# Reading a nanobody interface, mutation by mutation

The starting design is a 122-residue nanobody that sits against a largely helical face of its target, a cyclic nucleotide-binding domain-containing protein from Dialister. Every structure and outcome here comes from computation, and none from measurement.

Target sequence: MNHKNYEGLPLFRDMEESRIREILLTAGCYIRNFKKGNYIYEENEIIRSIGLILSGHVYMIREDLWGEKDILVRMGRGELFGENFACSPHPASSVTFYAQEEAEVLFIPYDRLLRHAGDGDVLVFIKNLIAMMTSKSQELMRKINVISRKSLRAKIQCFLSMEAEKAGSCDFTIPFSREDMAEYICANRSALSRELRAMEKDGLITLQGRKCHILQK

Starting nanobody: EVKLVESGGGLVQPGGSLRLSCAASGFSLSLADMAWYRQTPGKQRDLVADIVPSGRTAYGDSVKGRFTISRDNTKNTVYLQMNSLKPEDTAVYYCTAVYFPSPETLEVRESWGQGTQVTVSS

Co-folded model of the target and the binder:
């Protein structure tokens, strides 16, 4: 019985169970479990393994100069962490990763993985891993594009344009609640709601809940 | 109960040889990835060599050509033959395993031995 479920993870897409077992052994991957509040990697630790979250949530945090702990990134099932250090010539972490709740993590020892790259199955696994990293990088670029706009309306227009592009249509569903959208674009929730209503009044969009239609002229 | 027991460490002169052994119990070596790591005080553990279920091996750059990992599935034992030893090879050497505890699960697990000291000095 396959209780440890890799279903839906791009890393193992279209793989039979026996192939997954062989790849995990050949790549030297292993699973560790963390209790709520356990540190997974600490600041200044040398990180040599990429983490893939199988269950639970992992937070990336950093303490600022005044001792305040900031949550930089919240990550859940199917997301990678630590790759920016494990795959880098500078593997010392500048952040802390910890388990927000009970978490299960698959560790992928990068150097060990590469030493077996001559195996065709390992090469496919590496390509899937790179695709996951590329997708993560592209999403970060999208967020930077949005938050770097100078006005709230410009941030909203950039965000909605990107969502329309993802959907291939000017008629799409916004994938966030208003609260989550405000957090994503780094704006006040009340200000976001007022600006969306103003954009409707100005004939730029129509909204019904999360359903959005962009009105091009 | 999974258990890994290293032996064969000791004091050796530069240029000498040692053979480390790792006796495994609780799983079959033919169904596991076995590795040797080493650690010097104040430093992190480094991969020395591994042998995968298919029998293919890999080595850390600093030990290529000098060290050989092998296994004997009938004795359930992994070996590390260390030749042309250098003072830089001084470390605690750990045997490790990555394995599945049963054929019904994809929960891959890892186990470590207690380590054996290798000291290379004149």
């Amino acid at each position: 019985m396959n209780h440890k479920n890799y279903e839906g993870l791009p890393l193992f897409r279209d793989m039979e169970e026996s192939r997954i077992r062989e790849i995990l052994l050949t790549a030297g991957c292993y699973i560790r479990n963390f209790k709520k509040g356990n540190y997974i990697y600490e600041e200044n630790e040398i990180i040599r393994s990429i983490g893939l979250i199988l269950s639970g949530h992992v937070y990336m945090i950093r303490e600022d100069l005044w001792g305040e702990k900031d949550i930089l990134v919240r990550m859940g099932r199917g997301e990678l962490f630590g790759e920016n250090f494990a795959c880098s010539p500078h593997p010392a972490s500048s952040v802390t990763f910890y388990a927000q709740e009970e978490a299960e993590v698959l560790f992928i020892p990068y150097d060990r993985l590469l030493r077996h790259a001559g195996d065709g199955d390992v090469l496919v696994f590496i390509k899937n891993l790179i695709a996951m990293m590329t997708s993560k990088s592209q999403e970060l670029m999208r967020k930077i594009n949005v938050i770097s706009r100078k006005s709230l309306r410009a941030k909203i227009q950039c965000f909605l344009s990107m969502e329309a592009e993802k959907a291939g249509s000017c008629d799409f569903t916004i994938p966030f609640s208003r609260e989550d959208m405000a957090e994503y674009i780094c704006a006040n929730r009340s200000a976001l709601s007022r600006e969306l209503r103003a954009m409707e009044k100005d004939g730029l969009i129509t909204l019904q809940g999360r359903k959005c239609h962009i009105l091009q002229k | 109960e999974v258990k890994l027991v290293e032996s064969g460490g000791g004091l050796v002169q530069p240029g000498g040889s040692l053979r480390l052994s790792c006796a495994a119990s609780g799983f079959s070596l033919s169904l596991a990835d076995m590795a040797w790591y080493r650690q010097t005080p104040g430093k992190q553990r480094d991969l020395v060599a591994d042998i995968v279920p298919s029998g293919r091996t890999a080595y850390g750059d600093s030990v290529k050509g000098r060290f050989t990992i092998s296994r004997d599935n009938t004795k359930n034992t992994v070996y590390l033959q260390m030749n042309s030893l250098k003072p830089e090879d001084t470390a605690v050497y750990y045997c490790t395993a990555v394995y599945f505890p049963s054929p019904e699960t994809l929960e891959v697990r890892e186990s470590w031995g207690q380590g054996t000291q290798v000291t290379v000095s004149s």

Numbering runs sequentially along each chain, without an antibody scheme. The binder's CDR3 loop lays Phe100 and Leu106 against the target helix around Arg21, then pairs its backbone with a target strand at Ile31. Binder Asp33 in CDR1 and Asp50 in CDR2 face a second target patch, made of Arg112, Arg115 and His116.

Each step mutates the baseline, meaning the best binder so far.

## 1. Leu31 to Ile

Problem: Leu31, in CDR1, only grazes target Leu25. Assume Ile replaces it. Is binding predicted to drop?

Solution: Yes, it is predicted to drop sharply, and Leu31 stays. The variant finds no convincing position on the target, a result that so light a contact does not explain.

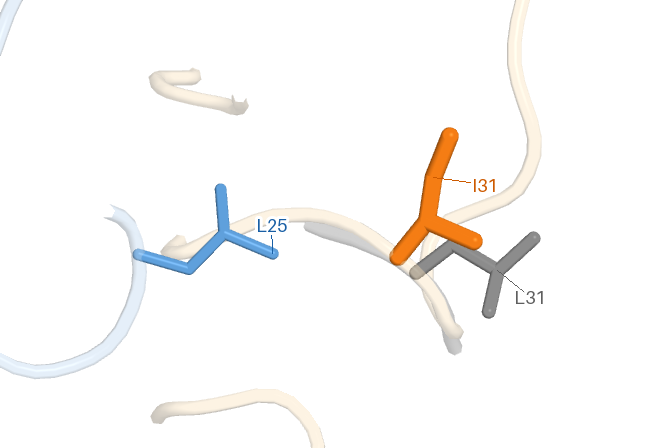
Leu31 to Ile is overlaid on the baseline pose near target Leu25, with the old side chain gray, the new one orange and target residues blue. Only one of the repeated predictions is pictured each time, with dashes for its possible hydrogen bonds; the description keeps to bonds found in a majority of the models.

## 2. Tyr59 to Ile and Pro103 to Ala

Problem: Tyr59, in CDR2, hydrogen-bonds through its backbone to target Arg115, while Pro103, in CDR3, brushes target Arg21. Would you expect Ile59 and Ala103 to loosen the binder's hold?

Solution: Yes, the predicted hold loosens, so neither is kept. Ala103 still brushes the same arginine, but the bond at position 59 disappears, as do binder Asp61's salt bridge to target Arg115 and binder Arg56's packing against target Asp119. Those losses may explain the decline, though neither mutation is tested alone.

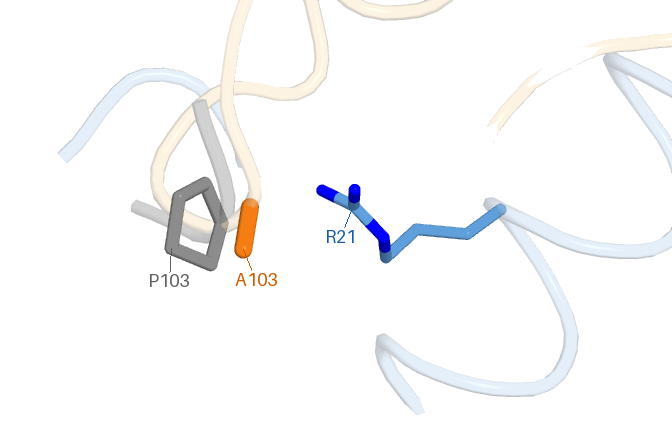
Pro103 to Ala is shown beside target Arg21.

## 3. Thr105 to Ser

Problem: Thr105, in CDR3, makes a backbone hydrogen bond to target Arg21. Would Ser disrupt binding?

Solution: No, predicted binding looks undisturbed, and the baseline stands. Ser makes the same bond, which presumably has no need of threonine's extra methyl group.

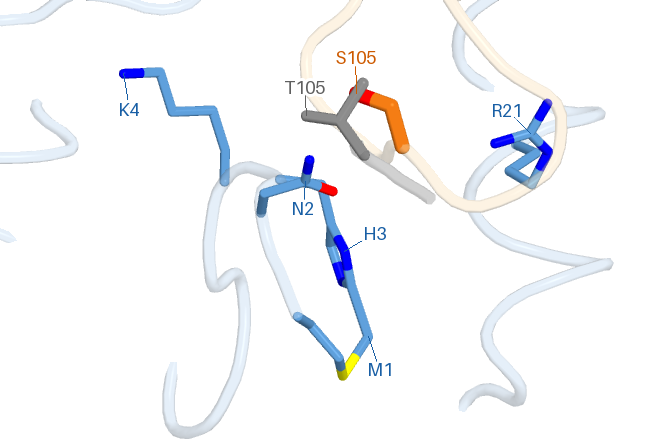
Thr105 to Ser appears with target Met1 through Lys4 and Arg21.

## 4. Val52 to Tyr and Phe100 to Tyr

Problem: Val52, in CDR2, rests against target Thr26 and His116, and Phe100 against target Arg21, Leu24 and Leu25. Which way does affinity move with Tyr at both positions?

Solution: Predicted affinity moves steeply downward, and both are discarded. No reliable complex emerges. A ring may crowd position 52, or a hydroxyl may suit the target's leucines poorly; this pair cannot tell us which.

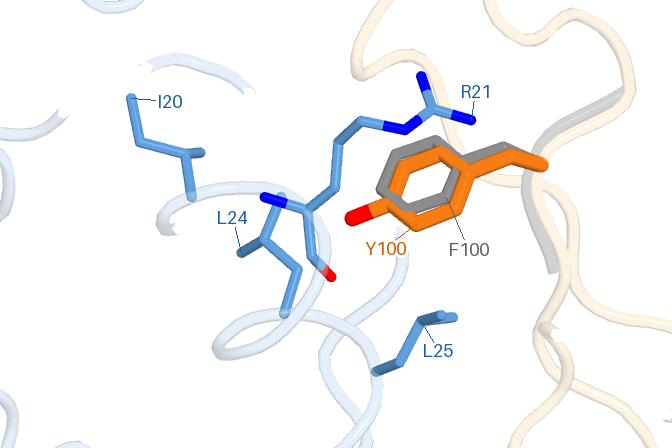
Phe100 to Tyr is overlaid on the baseline pose near target Ile20, Arg21, Leu24 and Leu25.

## 5. Asp50 to Ile and Arg56 to Tyr

Problem: In CDR2, Asp50 forms a salt bridge with target Arg112 and a hydrogen bond with target His116, while Arg56 pairs with target Asp119. Assume Ile50 and Tyr56 are introduced. Is binding predicted to drop?

Solution: Yes, a large drop is predicted, leaving the baseline in place. The binder has no dependable placement. Removing two complementary charges is a plausible cause, with each one's share unknown.

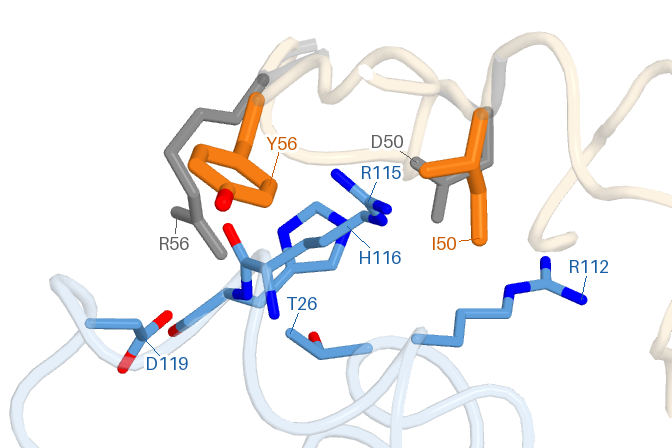
Asp50 to Ile and Arg56 to Tyr are overlaid on the baseline pose near target Arg112, His116 and Asp119.

## 6. Leu106 to Gly

Problem: Leu106, in CDR3, nestles among target Tyr6, Glu17, Ile20 and Arg21, and its backbone bonds to that tyrosine. Would you expect Gly to loosen the hold?

Solution: Yes, the modelled hold loosens greatly, so Leu106 remains. How the variant docks is uncertain. Glycine probably leaves a hydrophobic hollow empty while making the loop floppier.

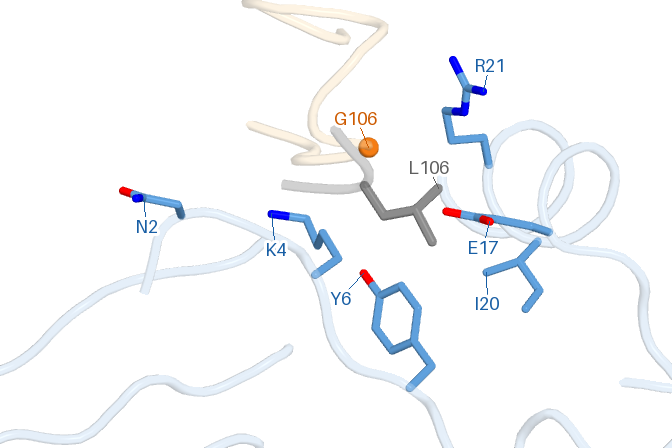
Leu106 to Gly is shown among target Tyr6, Glu17, Ile20 and Arg21.

## 7. Val108 to Tyr

Problem: Val108, in CDR3, lies against target Cys29, Tyr30 and Ile31, pairing backbones with the last. Would Tyr disrupt binding?

Solution: Yes, predicted binding is badly disrupted, and the mutation is dropped. No trustworthy arrangement appears. A bulky ring may prevent the two backbones from coming close enough to pair.

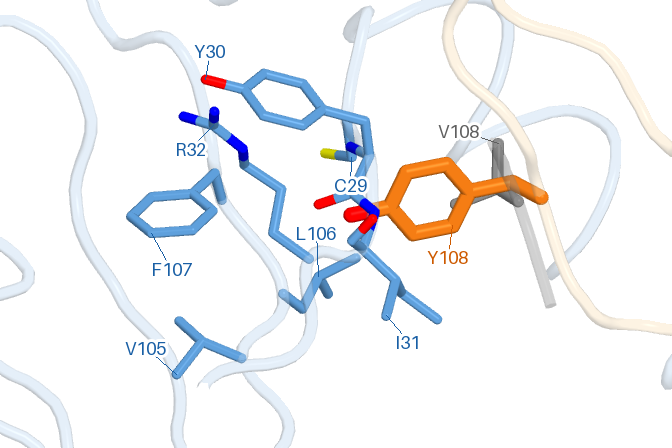
Val108 to Tyr is overlaid on the baseline pose beside target Cys29 through Arg32.

## 8. Val108 to Gln

Problem: The same valine still sits against the target strand at Tyr30 and Ile31. Which way does affinity move with Gln?

Solution: Far downward in the prediction, so the baseline is unchanged. Again the binder lacks a settled position. Gln is more flexible than Tyr but still longer than Val, which suggests that space here is limited.

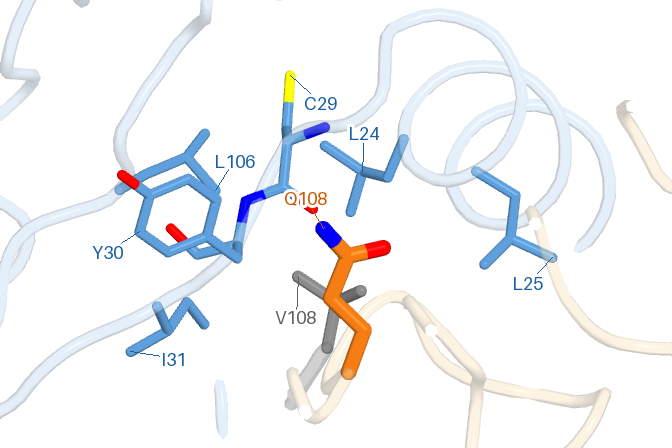
Val108 to Gln is overlaid on the baseline pose near target Leu24, Cys29, Tyr30 and Ile31.

## 9. Asp50 to Trp

Problem: Asp50 engages target Arg112 and His116 with a short, acidic side chain. Assume Trp takes its place. Is binding predicted to drop?

Solution: Yes, it is predicted to fall a long way, and Asp50 stays. The model offers no credible complex. The large indole probably neither fits this polar site nor replaces the carboxylate's interactions.

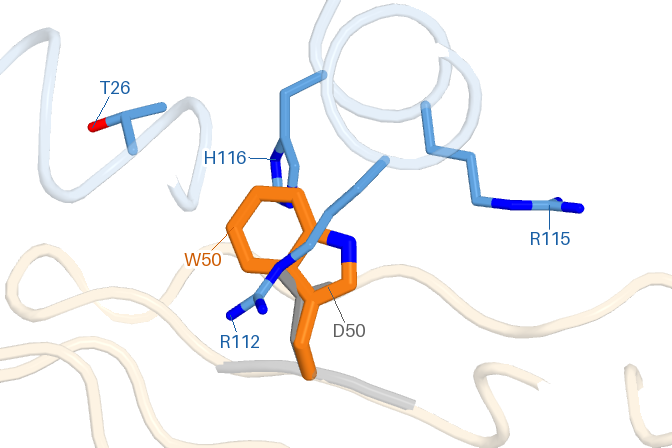
Asp50 to Trp is overlaid on the baseline pose near target Thr26, Arg112, Arg115 and His116.

## 10. Asp50 to Glu and Thr57 to Tyr

Problem: Asp50 bonds to target Arg112 and His116, while Thr57, also in CDR2, hardly reaches that histidine. Would you expect Glu50 and Tyr57 to loosen the hold?

Solution: Yes, the predicted hold is much looser, and neither carries forward. The docking becomes unreliable even though the charge is preserved. Position 50 may need aspartate's short reach, although Tyr57 could also be responsible.

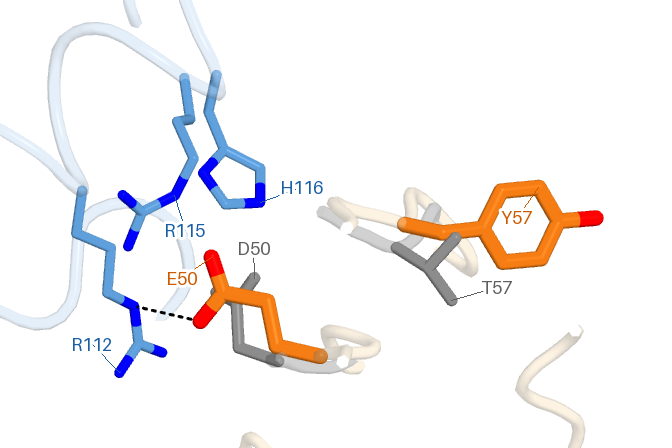
Asp50 to Glu and Thr57 to Tyr appear with target Arg112, Arg115 and His116.

## 11. Thr105 to Ser and Val108 to Ala

Problem: Thr105's backbone bonds to target Arg21, and Val108 contacts target Cys29 through Ile31. Would Ser105 and Ala108 together disrupt binding?

Solution: No, they enhance predicted binding and become the baseline. Ala108 keeps the backbone pairing and still touches target Tyr30. Ser105 adds a hydrogen bond to target Asn2, and binder Glu107 now leans on target Ile31. Since Ser105 alone makes little difference, Ala108 seems to matter, by itself or with the serine, perhaps by letting the loop sit more comfortably along the strand.

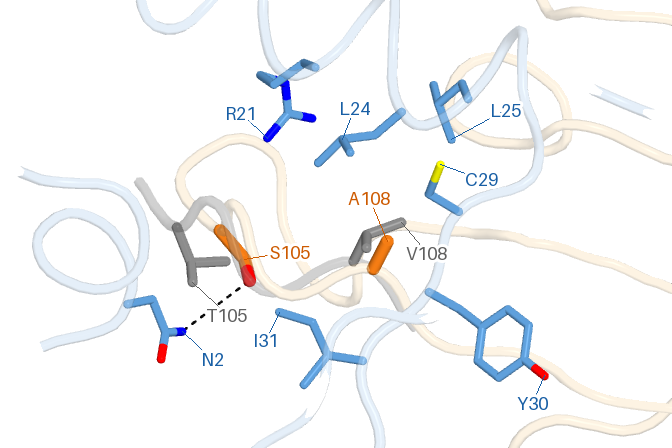
Val108 to Ala and Thr105 to Ser are shown with target Asn2, Arg21, Tyr30 and Ile31.

## 12. Ser105 to Asp

Problem: Ser105 now hydrogen-bonds to target Asn2 and, through its backbone, target Arg21. Which way does affinity move with Asp?

Solution: Computed affinity moves sharply downward, so Ser105 stays. Asp keeps the backbone bond and touches target Met1, and binder Ser102 gains a backbone bond to target Arg21, but the link to target Asn2 is gone. Thr also lacks that link, so the added charge may be the larger problem.

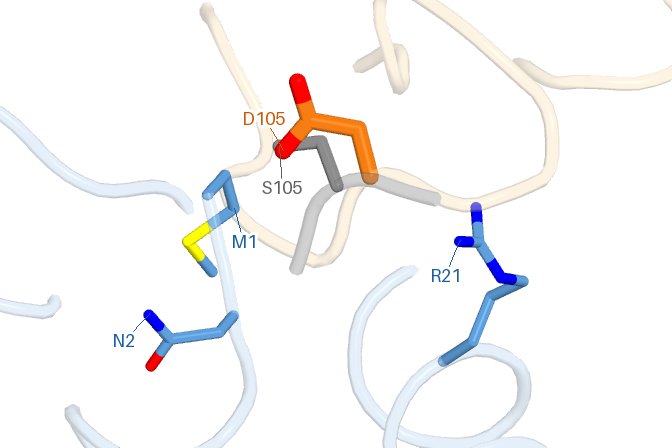
Ser105 to Asp appears beside target Met1, Asn2 and Arg21.

## 13. Phe100 to Lys

Problem: Phe100 covers target Arg21, Leu24 and Leu25. Assume Lys is introduced. Is binding predicted to drop?

Solution: Yes, the predicted loss is large, and Phe100 is retained. No clear binding geometry survives. Lysine likely covers the leucines poorly, and it would bring a positive charge close to the arginine.

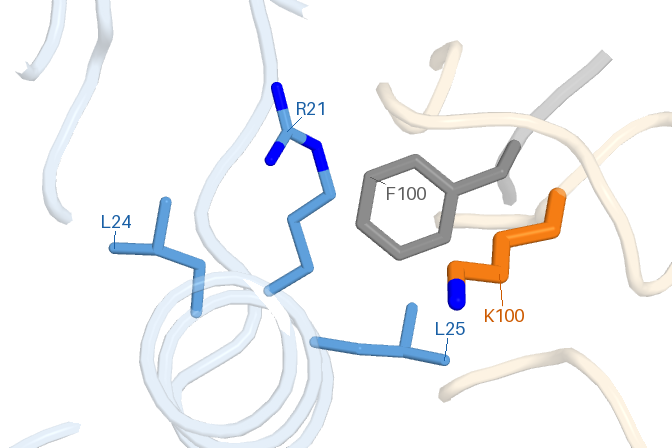
Phe100 to Lys is shown against target Arg21, Leu24 and Leu25.

## 14. Glu107 to Asp

Problem: Glu107, in CDR3, leans on target Ile31 and lies near another acid, the target's Glu104. Would you expect Asp to loosen the hold?

Solution: No, the predicted hold tightens, and Asp107 joins the baseline. It only skims target Ile31, but the close approach between negative charges is gone. Less repulsion plausibly outweighs the lost packing.

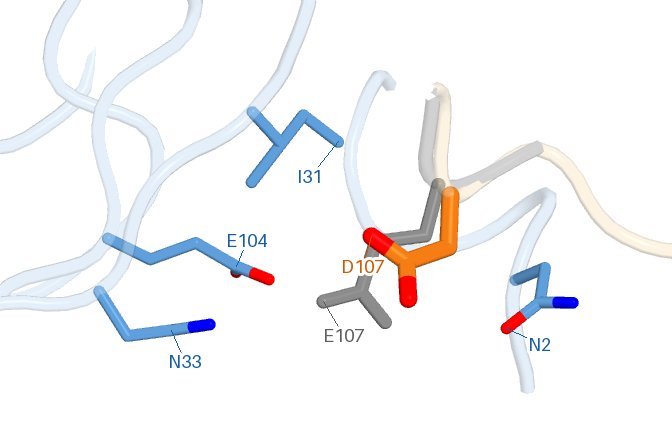
Glu107 to Asp appears with target Asn2, Ile31, Asn33 and Glu104.

## 15. Glu110 to Pro

Problem: Glu110, late in CDR3, rests on target Tyr30. Would Pro disrupt binding?

Solution: Yes, modelled binding is severely disrupted, so Glu110 remains. The variant cannot be placed with any certainty. Proline restricts the backbone and lacks an amide hydrogen, which may distort the stretch that pairs with the target strand.

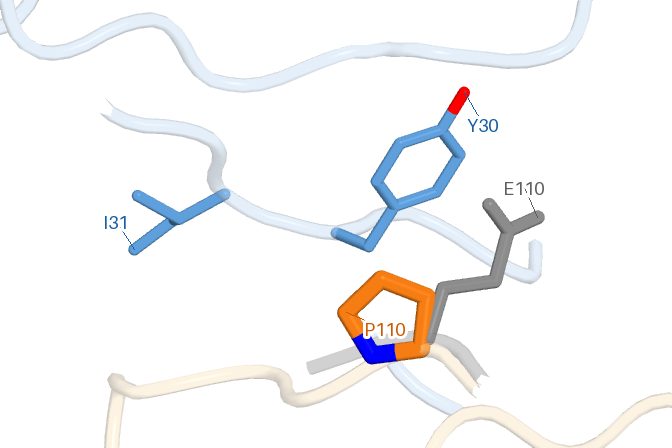
Glu110 to Pro is overlaid on the baseline pose beside target Tyr30 and Ile31.

## 16. Asp33 to Ser

Problem: Asp33, in CDR1, touches target Leu25 and forms a salt bridge with target Arg112. Which way does affinity move with Ser?

Solution: Predicted affinity moves upward, and Ser33 enters the baseline. It hydrogen-bonds to both target Arg112 and the backbone of target Leu25, while still touching that leucine. Binder Asp50 also loses its salt bridge to the arginine. Well-placed neutral hydrogen bonds may be worth more here than charge pairs, since stripping water from a carboxylate is costly.

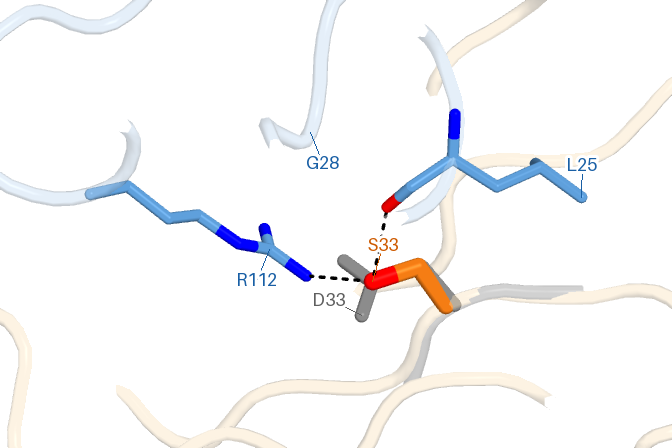
Asp33 to Ser is shown with target Leu25, Gly28 and Arg112.

## 17. Ala58 to Tyr

Problem: Ala58, in CDR2, sits against target Arg115. Assume Tyr replaces it. Is binding predicted to drop?

Solution: No, it is predicted to stay about level, and Ala58 is kept. Tyr meets the same arginine. Binder Asp50 regains its salt bridge to target Arg112 while binder Arg56 loses its packing against target Asp119, changes that may offset each other.

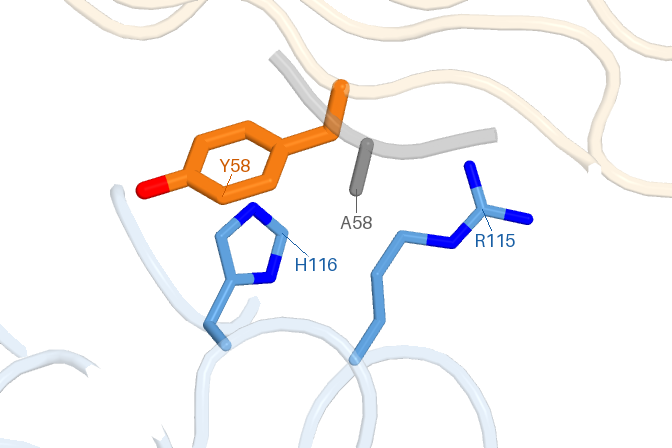
Ala58 to Tyr appears beside target Arg115 and His116.

## 18. Leu31 to Trp and Ala58 to Pro

Problem: Leu31 grazes target Leu25, and Ala58 contacts target Arg115. Would you expect Trp31 and Pro58 to loosen the hold?

Solution: No, the predicted hold is essentially unchanged, and the baseline stands. Trp31 also just grazes the leucine, Pro58 meets target Arg115 and His116, and binder Asp50's salt bridge returns. Both sites seem to have room, though opposing effects could be cancelling.

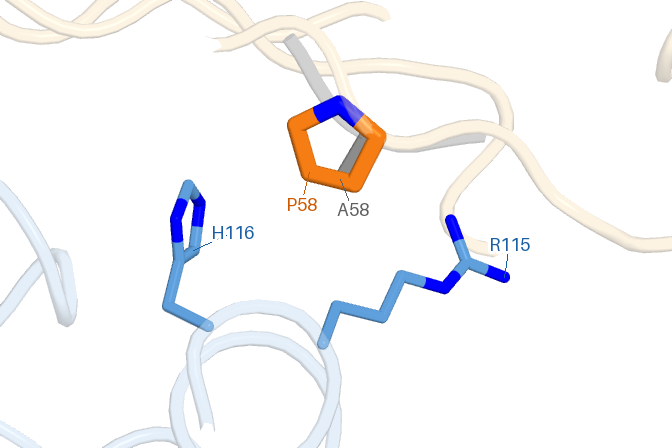
Ala58 to Pro is shown near target Arg115 and His116.

## What this target wants from a binder

The best design in the series comes from step 16 and carries Asp33 to Ser, Thr105 to Ser, Glu107 to Asp and Val108 to Ala. Its predicted binding is far better than the start's, and its interface is modelled with confidence.

Final nanobody: EVKLVESGGGLVQPGGSLRLSCAASGFSLSLASMAWYRQTPGKQRDLVADIVPSGRTAYGDSVKGRFTISRDNTKNTVYLQMNSLKPEDTAVYYCTAVYFPSPESLDARESWGQGTQVTVSS

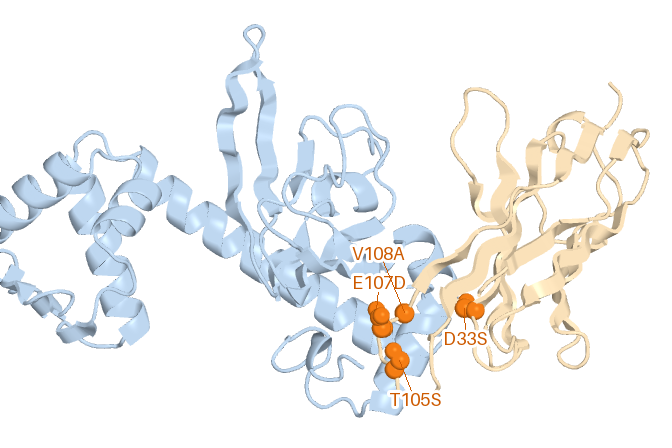
The final complex shows the target in pale blue and the binder in pale orange, with side chains that differ from the start as orange spheres.

The predictions favor hydrophobic anchors against the target helix around Arg21: Phe at binder position 100 and Leu at 106. Along the target strand, they favor backbone pairing to Ile31 through a small binder residue, Ala108. Nearby, the binder does best with a neutral Ser105, a short Asp107 that stays clear of target Glu104, and Glu110 resting on target Tyr30.

Around target Arg112 and His116, compact hydrogen-bonding side chains, binder Ser33 and Asp50, appear to count for more than extra salt bridges. Binder Val52, Arg56 and the backbone of Tyr59 supply supporting contacts whose separate worth is untested, while position 58 tolerates variety.

On the binder, the predictions argue against longer side chains at 108, bulk at 50, Lys at 100, Asp at 105, Gly at 106 and Pro at 110. They also disfavor Ile at 31, for reasons the contacts do not reveal.